Side-chain changes in a minibinder for a Poribacteria nuclease

The starting design is a three-helix minibinder of 80 residues that lies against a putative pre-16S rRNA nuclease from a Poribacteria bacterium. Its first helix supplies most of the interface, and its third rests alongside. All structures and outcomes here are model predictions, untested by experiment.

Target sequence: MVMMGLDVGDVRIGVAFTDKLLFAAHPYGVIERGEDEAAIEEISRLAQEKGVSRIVVGIPYTLRGEIGVQGDKVRRFIELLKRRVEVPVIEWDERMTTAAADRLLRALEMPGRKRRRLLDQLSAALILQSYLDMLKNRGELDV

Starting design: SDEEWEKLGKMLVILRQVLIMELEEGDDDDEEKKAMLENALEKLKKVLFSKDYDEIKKLVHQVKEELKEYFKEEEEEEEQ

Binder Ile14 sits among the target's nonpolar helical residues, while binder Arg16 reaches a target strand. Each mutant is compared with its parent, the best design so far. Mutated residues always belong to the binder, and their contact partners to the target.

The first mutant has leucine in place of Trp5, which grazes Asn137, tyrosine in place of Val18, which touches Met110 and Leu118, and tryptophan in place of Lys68, which touches Leu108. It ranks far worse. The model cannot place it reliably, and no single mutation can be blamed.

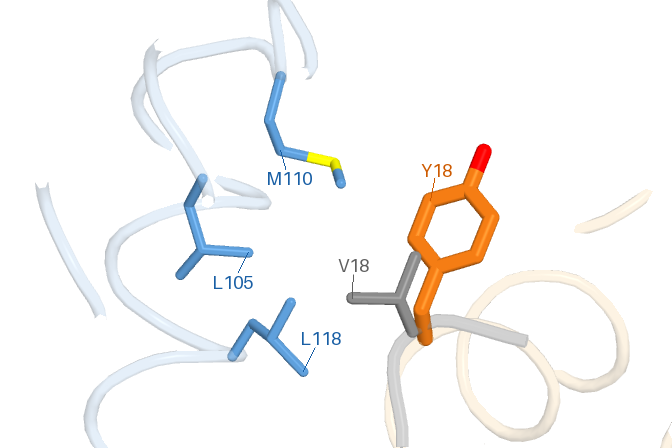
Tyrosine in place of binder Val18 near target Leu105, Met110 and Leu118, with the old side chain gray, the new one orange and target residues blue. In every panel, a dashed line is a polar contact in that particular model; the discussion ignores those that don't recur across predictions.

Leucine in place of Val18 alters the same contact with Met110 and Leu118 on its own. This mutant ranks lower, and its binding position is uncertain. Even one extra carbon may be hard to accommodate here.

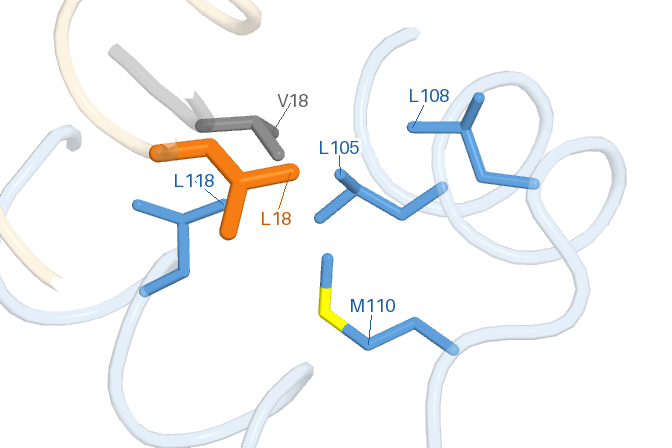
Leucine in place of Val18, near target Leu105, Leu108, Met110 and Leu118.

Serine in place of Arg16 changes the residue that hydrogen bonds to target His26. Predicted binding is greatly reduced, and no dependable complex emerges. Serine is probably too short to reach the strand.

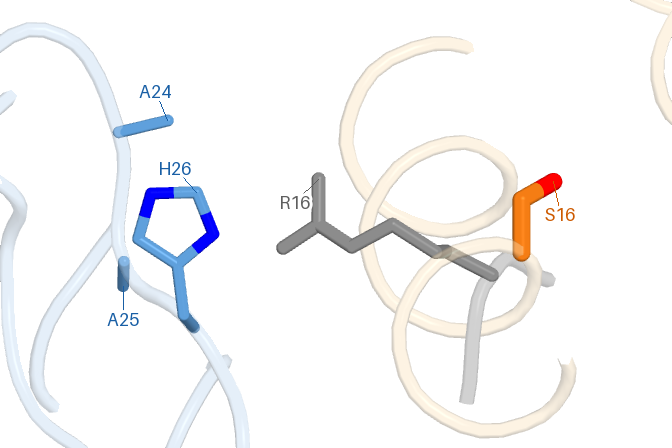
Serine in place of Arg16, near target Ala24, Ala25 and His26.

Next come aspartate in place of Glu6, which hydrogen bonds to Asn137, and phenylalanine in place of Met21, which touches Leu118. The mutant ranks better and becomes the parent. Asp6 keeps the bond, though close to the like charge of target Asp133. Phe21 spreads across Met110, Lys114, Arg117, Leu118 and Gln121. A ring suits the nonpolar stems of such long side chains and plausibly helps, although the mutations are not separated.

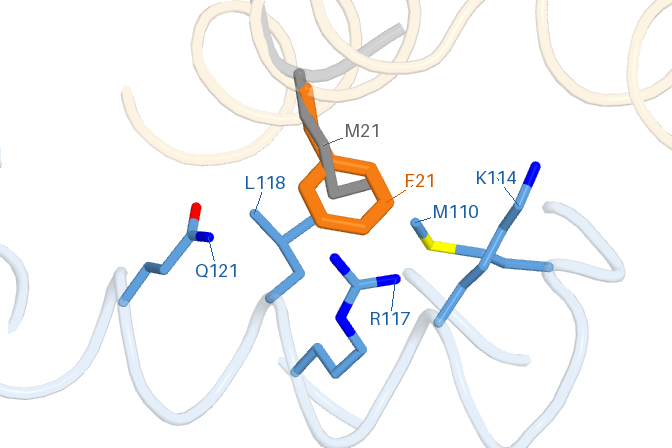
Phenylalanine in place of Met21, near target Met110, Lys114, Arg117, Leu118 and Gln121.

Another mutant combines isoleucine in place of Val18, now against Leu118, glutamine in place of Phe21 on its broad patch, and glutamate in place of Lys68, which skims Ala107, Leu108 and Glu109. It is far inferior by the score. The binder shifts: Ile18 adds Leu105 and Met110 and Glu68 meets Leu108, but Gln21 retains only Leu118, and binder Leu67 leaves Leu108. Lost ring coverage is one likely cost.

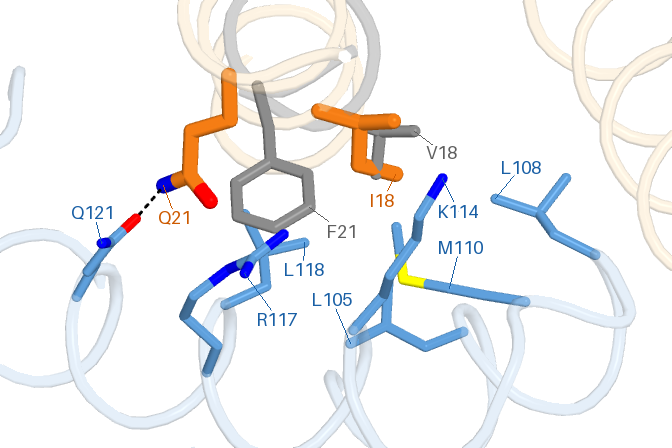
Glutamine in place of Phe21 and isoleucine in place of Val18, near target Leu105, Met110, Lys114, Arg117 and Leu118.

Methionine in place of Ile14, which nestles among Ala101, Leu104, Leu105, Leu122 and Leu126, accompanies leucine in place of Phe21 on the patch around Leu118. The mutant is predicted to bind much more weakly. Met14 loses Leu105 and Leu122, Leu21 touches only Leu118 and Leu122, and the displaced binder gives up its hydrogen bond to Asn137. Both replacements are hydrophobic, so shape seems to matter too.

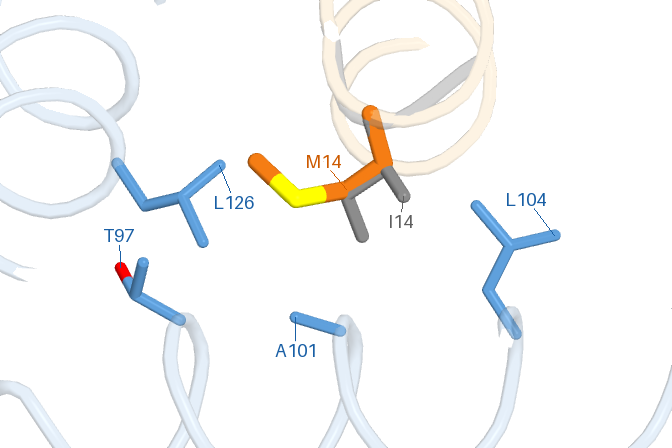
Methionine in place of Ile14, near target Ala101, Leu104 and Leu126, with the old binder laid onto the new pose.

Phenylalanine in place of Lys10 exchanges a residue that forms a salt bridge with target Asp133. Predicted binding is improved, and the mutation is carried forward. The ring settles against Thr97, Ala100, Ala101 and Leu126. Covering this largely nonpolar surface, where small alanines leave room, appears to be worth more than the ion pair.

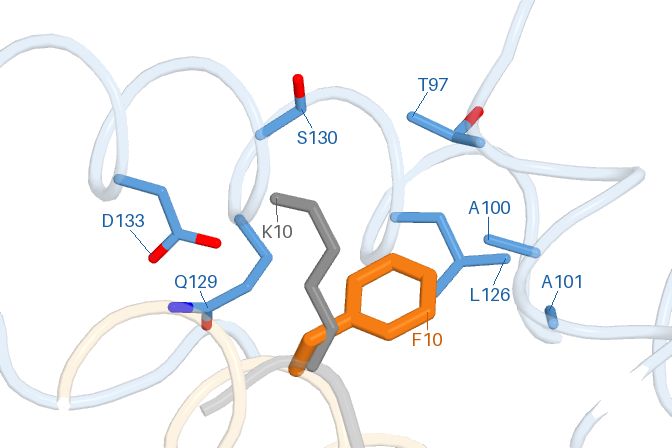
Phenylalanine in place of Lys10, near target Thr97, Ala100, Ala101, Leu126 and Asp133.

Lysine in place of Ile14 puts a charge at the position bordered by Ala101, Leu104, Leu105 and Leu126. The mutant ranks far lower and has no trustworthy placement. Burying a charge among these hydrocarbon side chains is probably too costly.

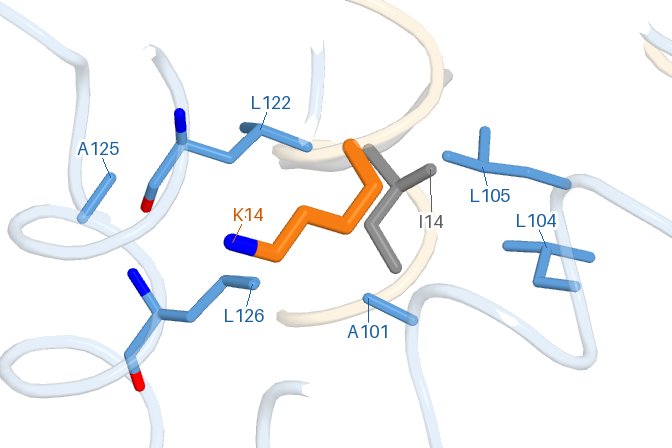
Lysine in place of Ile14, near target Ala101, Leu104, Leu105 and Leu126, with the mutant laid onto the parent's pose.

The following mutant has phenylalanine in place of Trp5, which has no lasting contact, and in place of Gln17, which touches Pro27, Leu118 and Leu122. It ranks worse. Phe5 finds Ala100, and Phe17 meets Ala25, Pro27, Leu122, Ala125 and Leu126. However, binder Ile14 loses Leu105 and Leu126, and binder Lys68 loses Leu108, so the new rings may gain contact at the expense of the existing fit.

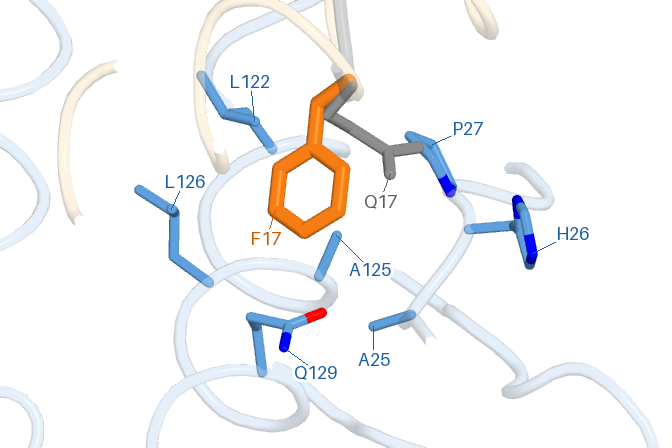
Phenylalanine in place of Gln17, near target Ala25, Pro27, Leu122 and Leu126, with the old binder laid onto the new pose.

Glutamate in place of Met11, against Leu104, is paired with arginine in place of Lys72, against Glu109. Predicted binding is essentially unchanged, and the parent stays. Glu11 still touches Leu104, while Arg72 forms a salt bridge with Glu109. An exposed ion pair may add little, or the mutations may offset each other.

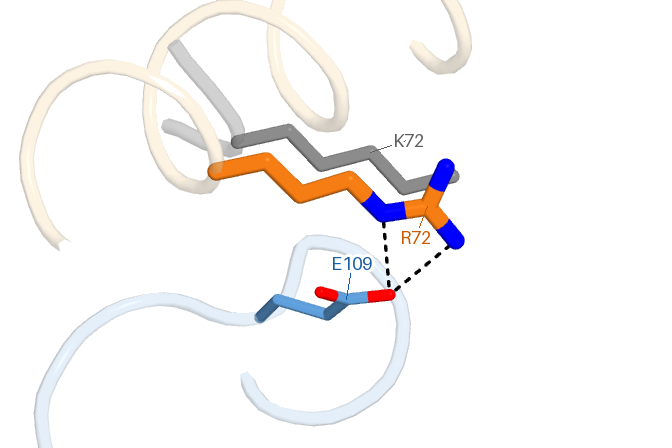
Arginine in place of Lys72, near target Glu109.

Proline in place of Phe21, which covers the patch around Leu118, comes with methionine in place of Leu67, which touches Leu108. The result is far inferior by the score, with no reliable arrangement of the chains. Proline both removes the aromatic ring and tends to break helices, making it the likelier cause.

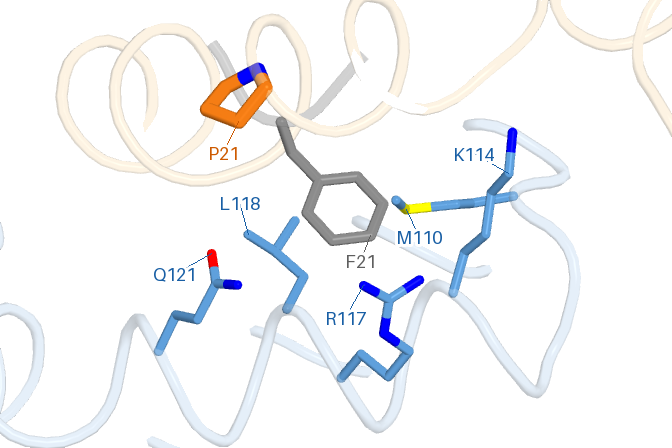
Proline in place of Phe21, near target Met110, Lys114, Arg117 and Leu118, with the mutant laid onto the parent's pose.

Glutamate in place of Gln17, beside Pro27, Leu118 and Leu122, is tried with tyrosine in place of Phe49, a second-helix residue without a steady partner. This mutant is predicted to bind more tightly and becomes the parent. Glu17 keeps Pro27 and Leu122, Tyr49 reaches target Asp19, Leu21 and Phe23, and binder Arg16 gains a hydrogen bond to the backbone of target Ala25. The wider footprint may explain the gain, but neither mutation is isolated.

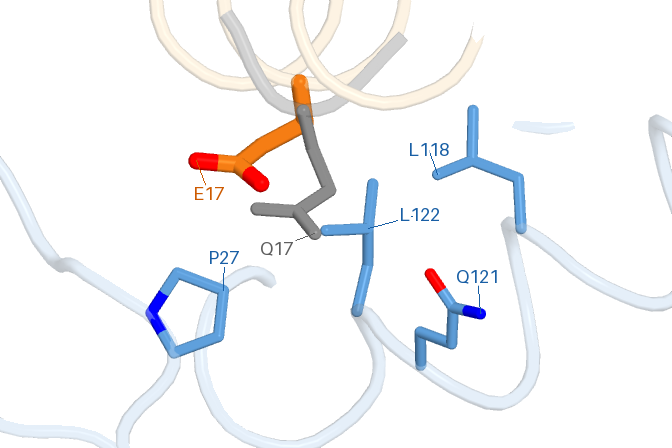
Glutamate in place of Gln17, near target Pro27, Leu118 and Leu122.

A further mutant has glutamate in place of Trp5, now against Lys136, arginine in place of Glu74, salt-bridged to Lys114, and alanine in place of Glu75, near the like-charged Glu109. It ranks higher, and all three mutations are kept. Glu5 only brushes Asn137, Ala75 has no regular contact, and binder Asp6 gains a backbone hydrogen bond to Asn137. Relieving repulsion at Glu109 could help, but Arg74 introduces repulsion at Lys114, so the contacts do not fully explain the result.

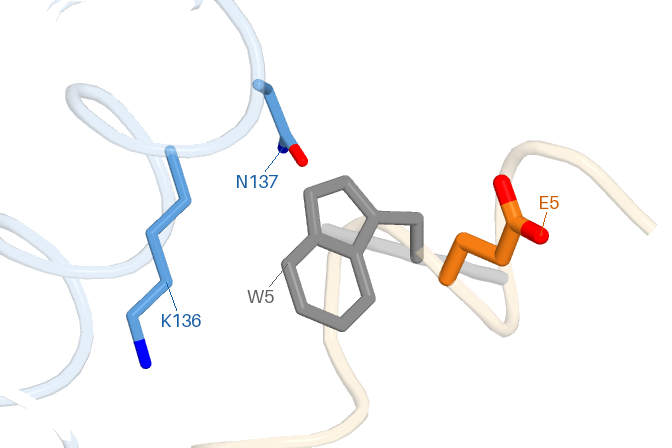
Glutamate in place of Trp5, near target Lys136 and Asn137.

Histidine in place of Gly9 adds a side chain where the binder just skirts Gln129 and Asp133. The mutant ranks about level and is not kept. His9 makes only glancing contacts with these residues, Phe23 and Lys136. Elsewhere, added nonpolar contacts may balance lost backbone hydrogen bonds.

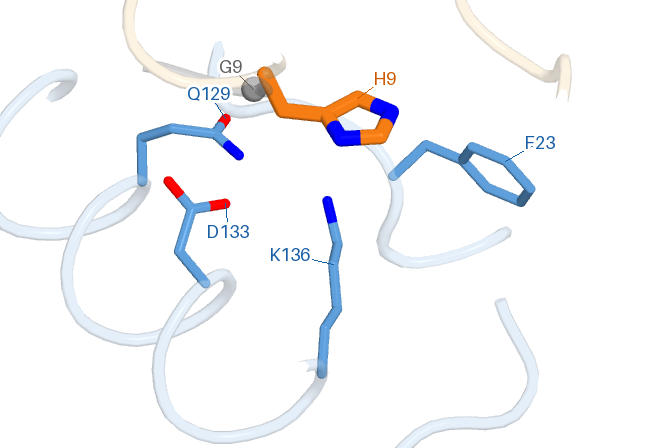
Histidine in place of Gly9, near target Phe23, Gln129, Asp133 and Lys136.

Serine in place of Lys64, which lies on Leu104 and Leu108, joins arginine in place of Lys68, on Leu108 and Glu109. Predicted binding hardly changes, leaving the parent in place. Ser64 almost loses contact, while Arg68 adds a hydrogen bond to the backbone of Ala107, perhaps an even trade.

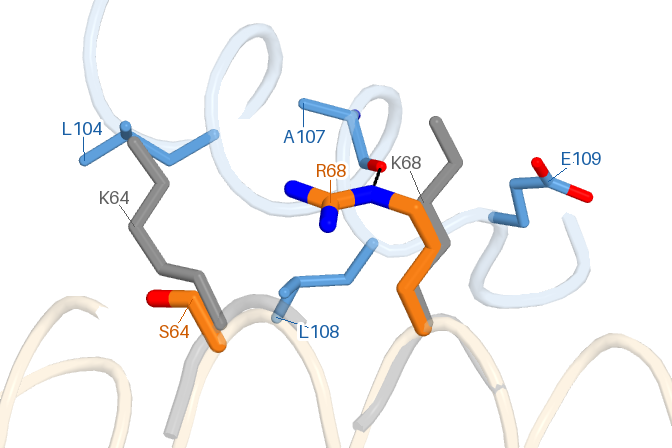
Arginine in place of Lys68 and serine in place of Lys64, near target Leu104, Ala107, Leu108 and Glu109.

Then come valine in place of Leu15, against Leu108, glutamine in place of Glu25, salt-bridged to Arg117, and arginine in place of Lys51, against Phe23 and Val143. The mutant ranks about the same and is set aside. Val15 loses contact, Gln25 hydrogen bonds to Arg117, and Arg51 keeps Val143. Binder Tyr53 takes up contact with Phe23 as others lose it, suggesting an adaptable rim.

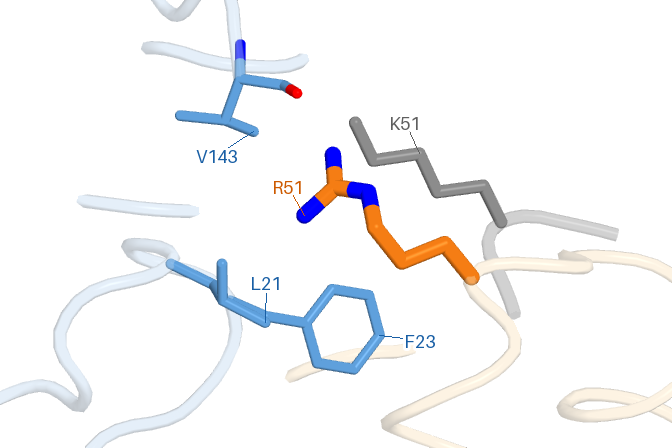
Arginine in place of Lys51, near target Leu21, Phe23 and Val143.

Glutamine in place of Asp6, hydrogen bonded to Asn137, is combined with aspartate in place of Glu22, which lies against Lys114 in a salt bridge. Predicted binding is reduced. Gln6 keeps the backbone hydrogen bond but loses the side-chain one, and the shorter Asp22 keeps the salt bridge without the close packing. Either loss could contribute.

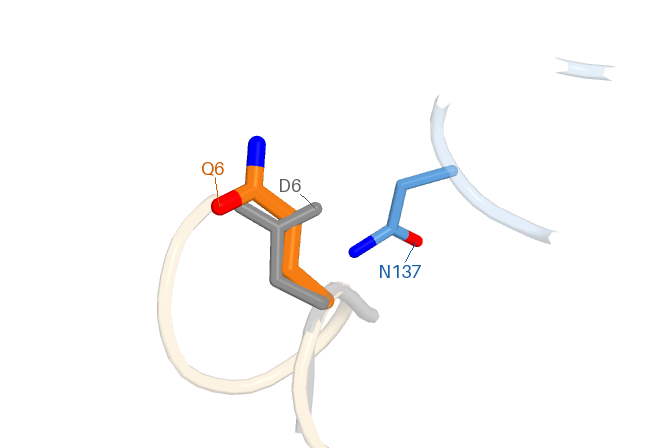
Glutamine in place of Asp6, near target Asn137.

Leucine in place of Glu5, at the fringe of Asn137, accompanies phenylalanine in place of Leu48, against Ala24. The two designs rank alike, so the parent remains. Both positions keep their partners and binder Lys51 loses Phe23, so the added hydrophobic surface apparently finds nothing new to cover.

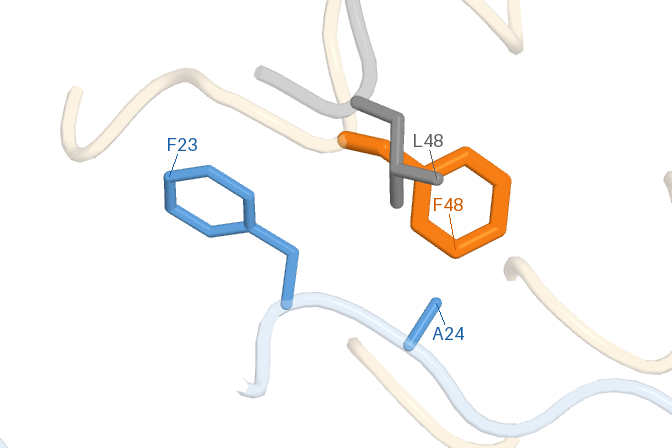
Phenylalanine in place of Leu48, near target Phe23 and Ala24.

Asparagine in place of Arg16, bonded to target Ala25 and His26, is tried with alanine in place of Tyr49, against target Leu21 and Phe23, and arginine in place of Lys72, which grazes Glu109. The mutant ranks worse and is dropped. Asn16 scarcely reaches His26 and Ala49 loses contact. Arg72 again forms its salt bridge, which seemingly cannot make up for these losses.

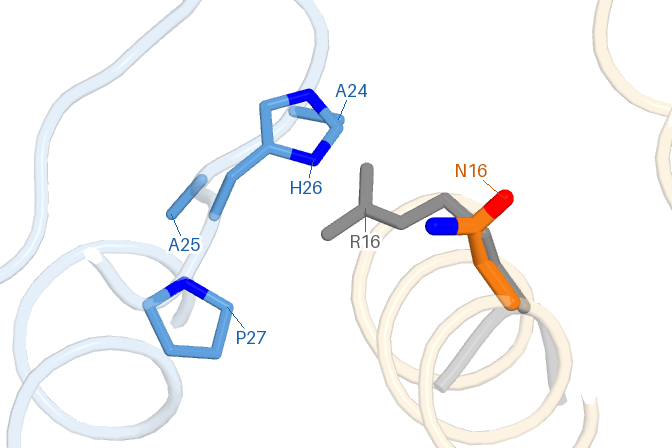
Asparagine in place of Arg16, near target Ala24, Ala25, His26 and Pro27.

The best design carries Glu5, Asp6, Phe10, Glu17, Phe21, Tyr49, Arg74 and Ala75. It ranks far better than the start, and its interface is predicted with confidence.

Final design: SDEEEDKLGFMLVILREVLIFELEEGDDDDEEKKAMLENALEKLKKVLYSKDYDEIKKLVHQVKEELKEYFKERAEEEEQ

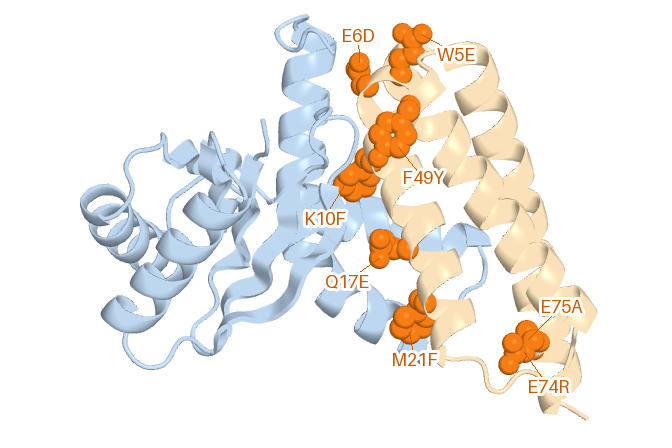
The final complex, with the target pale blue, the binder pale orange and side chains that differ from the start as orange spheres.

The predictions favor a binder whose first helix fits closely against the target's nonpolar helical face. They favor phenylalanine at binder position 10 over target Ala100, Ala101 and Leu126, isoleucine at 14 among the target's leucines, compact valine at 18, and a long arginine at 16 to hydrogen bond with the strand at His26. Support for phenylalanine at 21 beside target Leu118, and for Asp6, Glu17, Glu22 and Tyr49 in the binder, comes only from combined mutations. The third helix covers target Leu108 and tolerates some changes, though an added salt bridge to target Glu109 brings no evident gain. The predictions disfavor a charge at binder position 14, larger side chains at 18, shorter ones at 16, and loss of the ring at 21.